# Designing a minibinder for an ACT domain-containing protein

The target is an ACT domain-containing protein from Phycisphaerae bacterium.

Target sequence: MAEIRQHIVAEVHDEAGKLSELTDRIKFAGVNIQAMCGWSEKGRGHVMFLTDDNDKAVEAIGPVVDNVRTEEVVCVMVPNRPGALSEVAHKVGDIGIFIKAIYAGPDDETEAMIILSTDNNARAVAEIA

Starting binder: MSEHWLAYADPNLSPEEIAELLEKARRKLRKRGLPNASVLVSNEIPVSEEERERFEKLLKEDD

Here is the predicted structure of the unmutated complex.
Amino acid sequence: MAEIRQHIVAEVHDEAGKLSELTDRIKFAGVNIQAMCGWSEKGRGHVMFLTDDNDKAVEAIGPVVDNVRTEEVVCVMVPNRPGALSEVAHKVGDIGIFIKAIYAGPDDETEAMIILSTDNNARAVAEIA
Amino acid sequence: MSEHWLAYADPNLSPEEIAELLEKARRKLRKRGLPNASVLVSNEIPVSEEERERFEKLLKEDD
Repeated sequence: MAEIRQHIVAEVHDEAGKLSELTDRIKFAGVNIQAMCGWSEKGRGHVMFLTDDNDKAVEAIGPVVDNVRTEEVVCVMVPNRPGALSEVAHKVGDIGIFIKAIYAGPDDETEAMIILSTDNNARAVAEIA
Repeated sequence: MSEHWLAYADPNLSPEEIAELLEKARRKLRKRGLPNASVLVSNEIPVSEEERERFEKLLKEDD
């Protein structure tokens, strides 16, 4: 099952405790974080969040980030077994769609939520679904 | 596993390679008791050399 979603992309000054501060603010606003990832680049932190209420999440973290926006992504539920994600990547690649990045939400014993950034998300969803 | 974040990037990664690296990292993190750790693999983002090295170290560790 695949769908188009929006996720939050934020840039922060890379300092101890910043991620915890962001997640605490989102949780305090009553918003559920469904997946997240992050990376560092030259003293700057980058974080991506998939949430169930992006407007509230952006409002909650806006005061403590340097930059925040939303972007379109593909969300796919994938069986939690070897090769399942590679099958999705193969389907998308066979029709010429470029996958730029993948990150994953928490999994359970059966499925994982996978987040894909591609150069054509609508076609990717149609091919996966 | 600092901050429970792992990110890896290489501009030459194919879509299949991105998926394979992500699956492998998640499997190893699960075996280490970190099933909720965040993993990102990309062919476009600039990640630090330190983050790249941490990701590669995870992939080389014994189960």

Every structure and binding effect here is a computed prediction, presumably a reasonable guess but never measured.

## Round 1

Binder loop residue P46 rests against target E41, and nearby S48 makes a backbone hydrogen bond with target S40. Does P46R/S48D weaken or strengthen the association?

It is predicted to strengthen it, and this variant becomes the parent. Both contacts persist, while D48 also touches target E41 and hydrogen-bonds to the K42 backbone. The new charges may complement those two target residues.

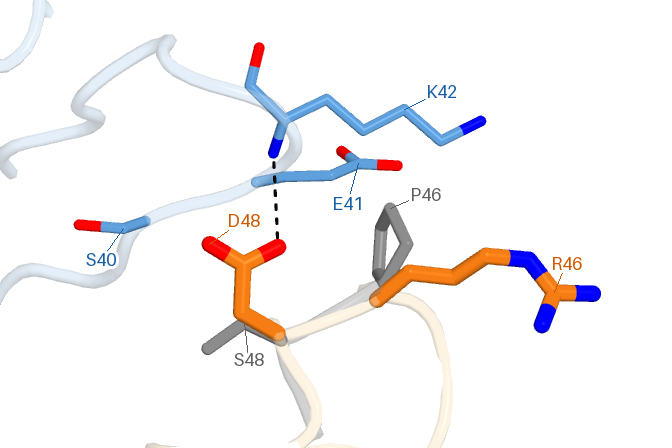
S48D and P46R beside target S40, E41 and K42, with old side chains gray, new ones orange and target residues blue. Throughout, dashed lines are the polar contacts of just the one model drawn; the text follows the consensus of the predictions, so the two can differ.

## Round 2

Binder L6, in the first strand, has no steady target contact, whereas E51, in the second helix, touches target W39 and hydrogen-bonds to S40. What happens to binding with L6S/E51K?

It likely goes down, so the parent stays. S6 gains no contact and K51 only grazes target S40. Losing the hydrogen bonds may be costly in this parent, though neither mutation is tested alone.

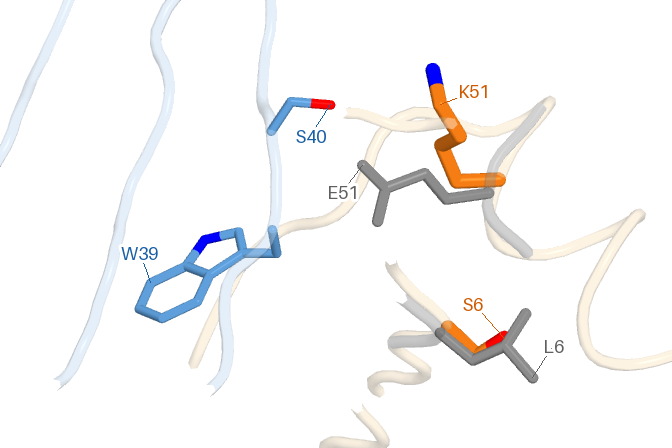
E51K and L6S with target W39 and S40.

## Round 3

In the binder's second strand, V39 brushes target I102, Y103 and A104, while S42 touches target A101 and hydrogen-bonds to the K100 backbone. If we introduce V39W/S42W, does binding go down?

Yes, predicted binding drops sharply, and the binder cannot be placed reliably. Two tryptophans probably crowd a strand that pairs closely with the target's own.

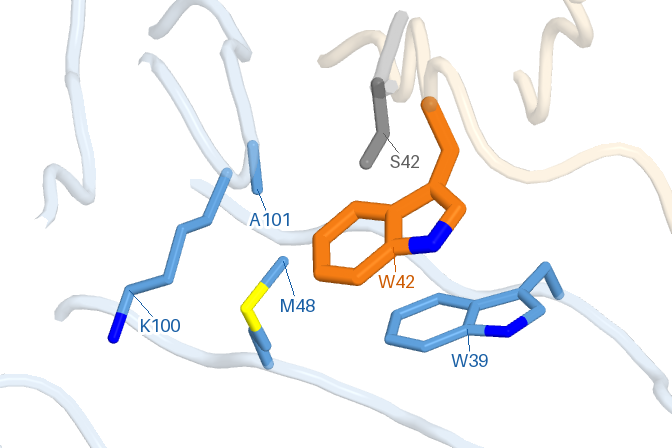
S42W with target W39, M48, K100 and A101.

## Round 4

Binder S42 lies against target K100 and A101, and R46 against target E41. Does S42E/R46L weaken or strengthen the association?

It is predicted to weaken it greatly, leaving no dependable bound arrangement. Glutamate may not fit serine's small space, and leucine removes a positive charge beside target E41.

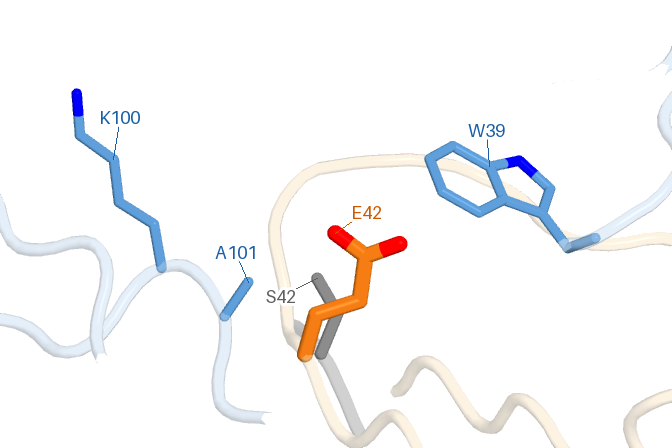
S42E beside target W39, K100 and A101.

## Round 5

A19, in the binder's first helix, contacts target L85, and loop residue N36 skims target P106 and D107. What happens to binding with A19K/N36E?

It likely falls. K19 also reaches target S86 and A89, but binder N43 loses its hydrogen bond to the target I99 backbone. Lysine may suit this largely nonpolar patch poorly, or E36 may repel target D107.

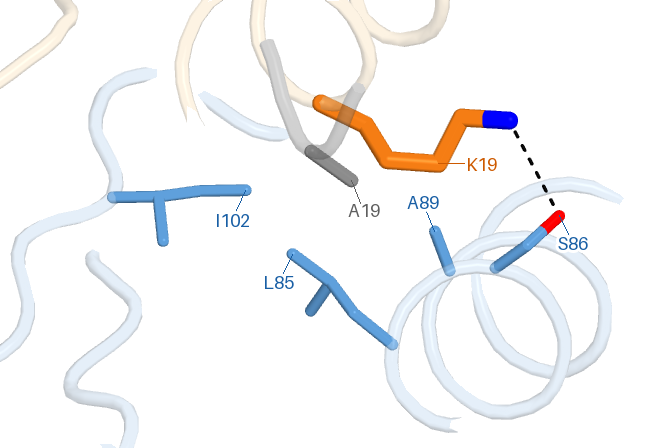
A19K with target L85, S86, A89 and I102.

## Round 6

E16, in the binder's first helix, hydrogen-bonds to target H90, and R46 touches target E41. If we introduce E16W/R46K, does binding go down?

No, it is expected to hold steady, and the parent is kept. W16 touches target H90 without the hydrogen bond, while K46 retains target E41 and adds a backbone hydrogen bond to W39. Loss and gain may cancel.

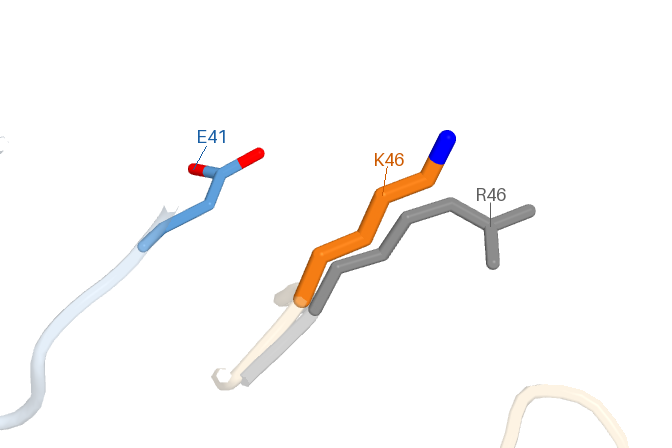
R46K next to target E41.

## Round 7

Binder E16 hydrogen-bonds to target H90, and E51 engages target W39 and S40. Does E16K/E51R weaken or strengthen the association?

The prediction is that it weakens it. K16 still touches target H90 and R51 scarcely reaches target S40. Neither keeps its hydrogen bonding, which may explain the decline.

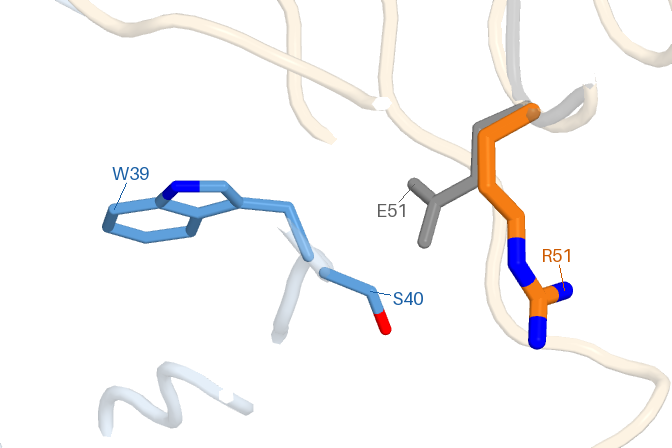
E51R with target W39 and S40.

## Round 8

Binder R46 and D48 both touch target E41, and D48 bonds to the backbone of target S40 and K42. What happens to binding with R46Q/D48E?

It likely stays put, and the parent is unchanged. Q46 keeps its contact, and E48 adds a hydrogen bond to the target G43 backbone. A positive charge at binder position 46 seems dispensable, at least alongside E48.

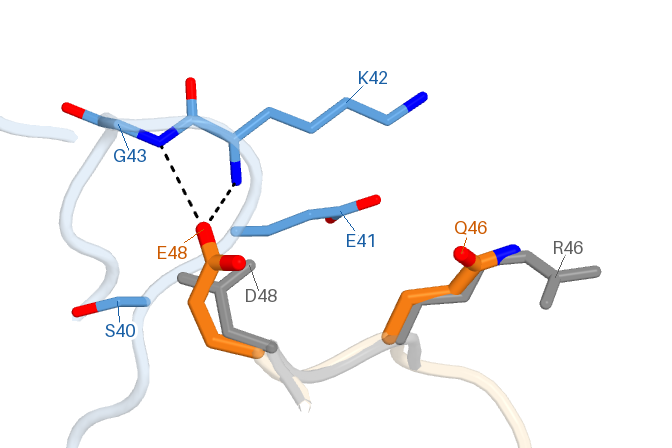
D48E and R46Q along target S40, E41, K42 and G43.

## Round 9

Binder A19 touches target L85, while L40, in the second strand, nestles among target C37, W39, M48 and Y103. If we introduce A19N/L40I, does binding go down?

Yes, modelled binding drops steeply. N19 adds contact with target A89, but I40 loses target M48 and binder L22 loses target L85. Isoleucine branches nearer the backbone and may fill the pocket less well, though polar asparagine could share the blame.

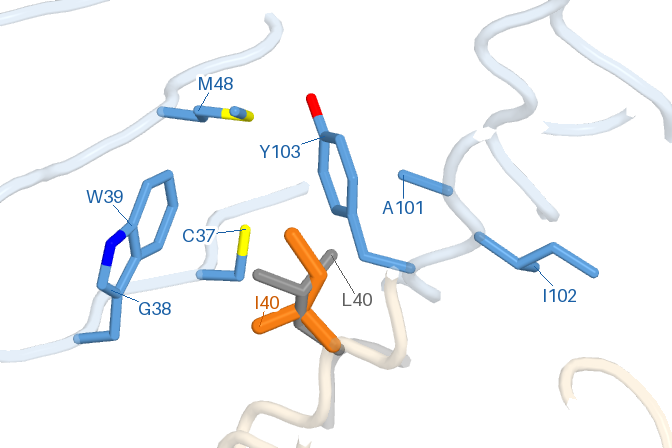
L40I among target residues including C37, W39, M48 and Y103.

## Round 10

Binder loop residue N43 touches target F98 and bonds to the I99 and K100 backbone, while I45 leans on target W39. Does N43L/I45V weaken or strengthen the association?

It is predicted to weaken it severely, with no trustworthy placement. Leucine's side chain cannot hydrogen-bond and valine offers less nonpolar surface, so either could contribute.

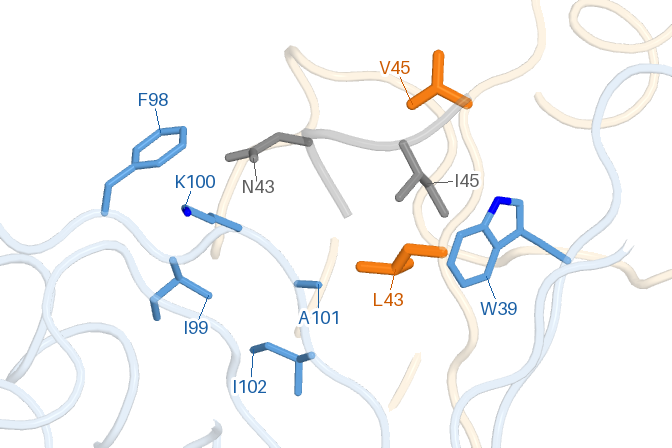
N43L and I45V laid onto the parent's pose, near target W39, F98, I99 and K100.

## Round 11

R30, in the binder's first helix, forms a salt bridge with target D107, and V39 lightly touches target I102 through A104. What happens to binding with R30H/V39W?

It likely plunges, and no convincing complex emerges. Tryptophan at binder position 39 is suspect, as in round 3, but the shorter, mostly neutral histidine probably also forfeits the salt bridge.

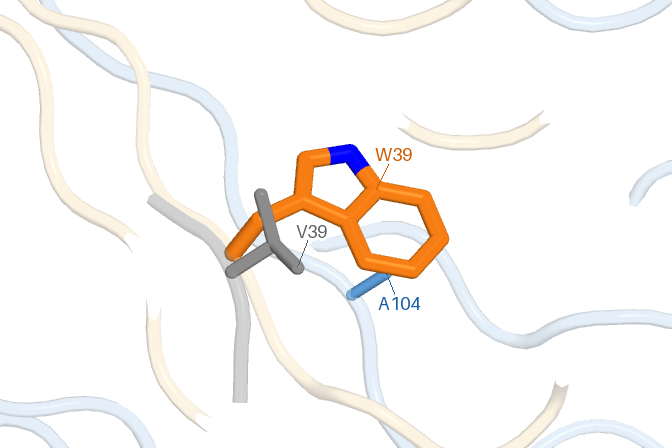
V39W beside target A104.

## Round 12

Neither L6 nor Y8, in the binder's first strand, contacts the target steadily. If we introduce L6S/Y8E, does binding go down?

No, it is predicted to go up, giving a new parent. S6 hydrogen-bonds to the target G38 backbone, E8 makes no steady contact, and binder P15 and E16 both gain target A89. The binder may settle differently. Since L6S also appears in the weaker round 2 variant, its effect may depend on its partner.

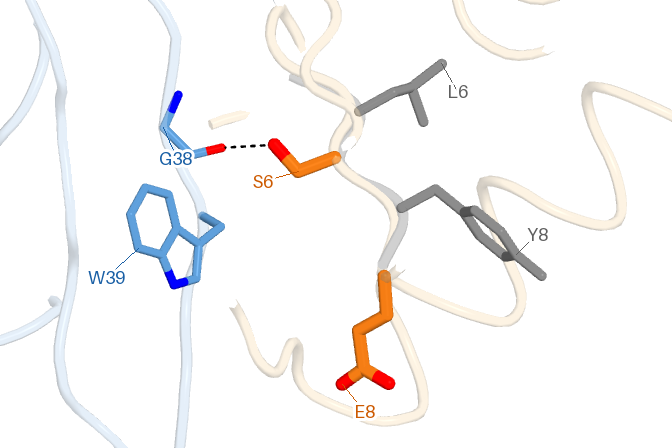
L6S and Y8E near target G38 and W39, with the old binder laid onto the new pose.

## Round 13

Binder S42 still meets target K100 and A101, while R46 touches target E41 near the like-charged K42. Does S42Y/R46K weaken or strengthen the association?

It is expected to weaken it greatly, and the binder's position becomes uncertain. R46K is tolerated in round 6, so crowding by tyrosine is the likelier cause.

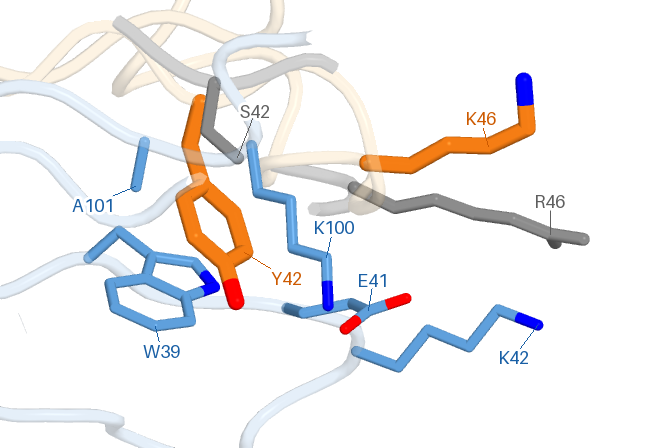
S42Y and R46K with target W39, E41, K42, K100 and A101.

## Round 14

Binder E16 contacts target A89 and H90 near the acidic D94. S38, in the binder's second strand, touches target C37 and bonds to the M36 backbone. What happens to binding with E16R/S38K?

It likely falls a long way, with no reliable docking. Other replacements of E16 leave the complex intact, which points tentatively to lysine being too long for position 38.

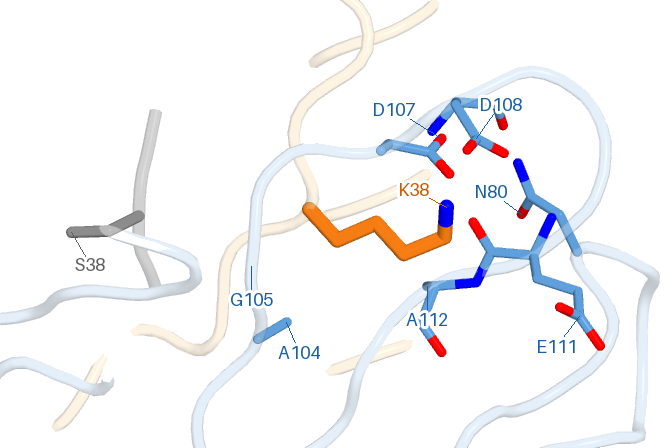
S38K laid onto the parent's pose, with target residues including A104, G105 and D107.

## Round 15

Binder loop residue L13 has no steady contact, and E51 now touches target W39 and bonds only to the backbone of S40. If we introduce L13A/E51K, does binding go down?

No, computed binding goes up, and this becomes the parent. A13 grazes target F98, K51 grazes target S40, and binder I18 regains target I102. These contacts do not clearly explain the gain, though E51 has less to lose here than in rounds 2 and 7.

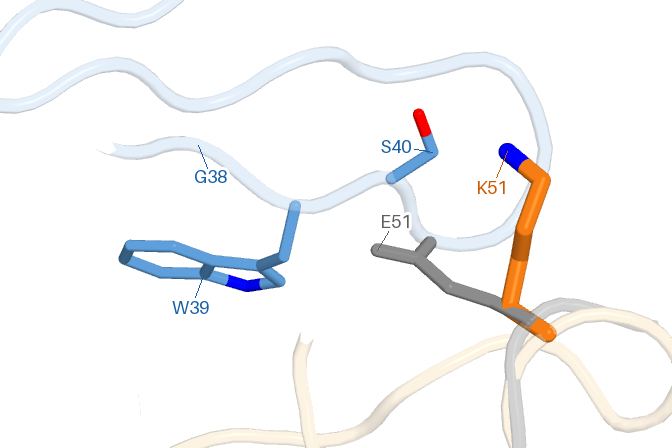
E51K with target G38, W39 and S40.

## Round 16

Binder S6 now only brushes target G38 and W39, and S38 rests on target C37. Does S6I/S38L weaken or strengthen the association?

It is predicted to weaken it markedly. I6 settles against target W39 and L38 adds target M36, but binder H4 loses target M36 and binder E44 loses its salt bridge to target K100. The added bulk may displace better contacts.

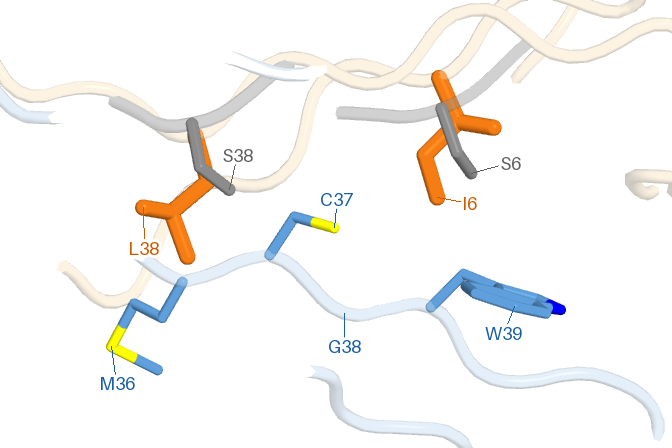
S38L and S6I along target M36, C37, G38 and W39.

## Round 17

Binder S42 contacts target K100 and A101, and I45 contacts target W39. What happens to binding with S42E/I45F?

It likely drops heavily, with no well-defined complex. Every larger residue tried at binder position 42 accompanies this result, suggesting a tight space, although each comes with a second mutation.

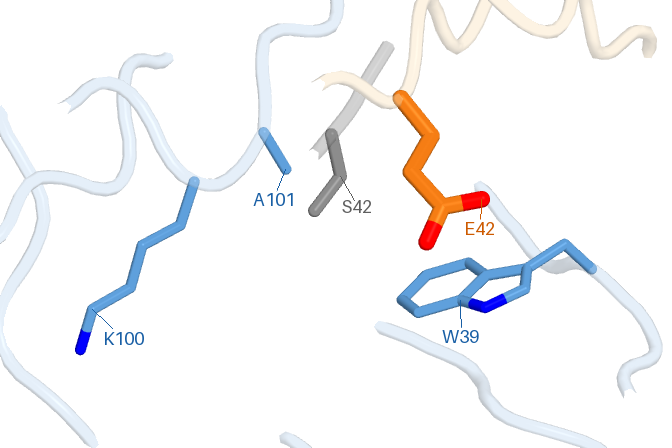
S42E near target W39, K100 and A101.

## What this target wants

The best design is the round 15 variant, carrying L6S/Y8E/L13A/P46R/S48D/E51K, and it is predicted to bind far better than the start.

Final binder: MSEHWSAEADPNASPEEIAELLEKARRKLRKRGLPNASVLVSNEIRVDEEKRERFEKLLKEDD

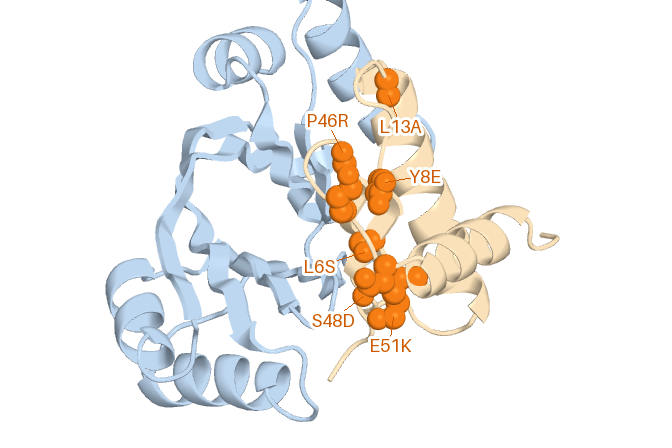
The final complex, with the target pale blue, the binder pale orange and side chains that differ from the start as orange spheres.

The predictions favor a binder whose backbone pairs with the target's, V41 with target I102 and N43 with target K100. Around that pairing, they favor small serines at binder positions 38 and 42, valine at 39, and leucine at 40 to fill the pocket of target C37, W39, M48 and Y103. The following binder loop fares best with asparagine at 43, isoleucine at 45 against target W39, and an acidic residue at 48 beside target S40 through K42. Position 46 accepts several long polar side chains.

In the first helix, the favored design sets nonpolar P15, I18, A19 and L22 against target L85, I99 and I102, while binder R26 and R30 form salt bridges with target D107.

The predictions argue against bulk at binder positions 38, 39 and 42 and, more tentatively, polar residues at 19. Positions 6 and 51 appear to depend on context. Because mutations always come in pairs, each single-position preference remains an inference.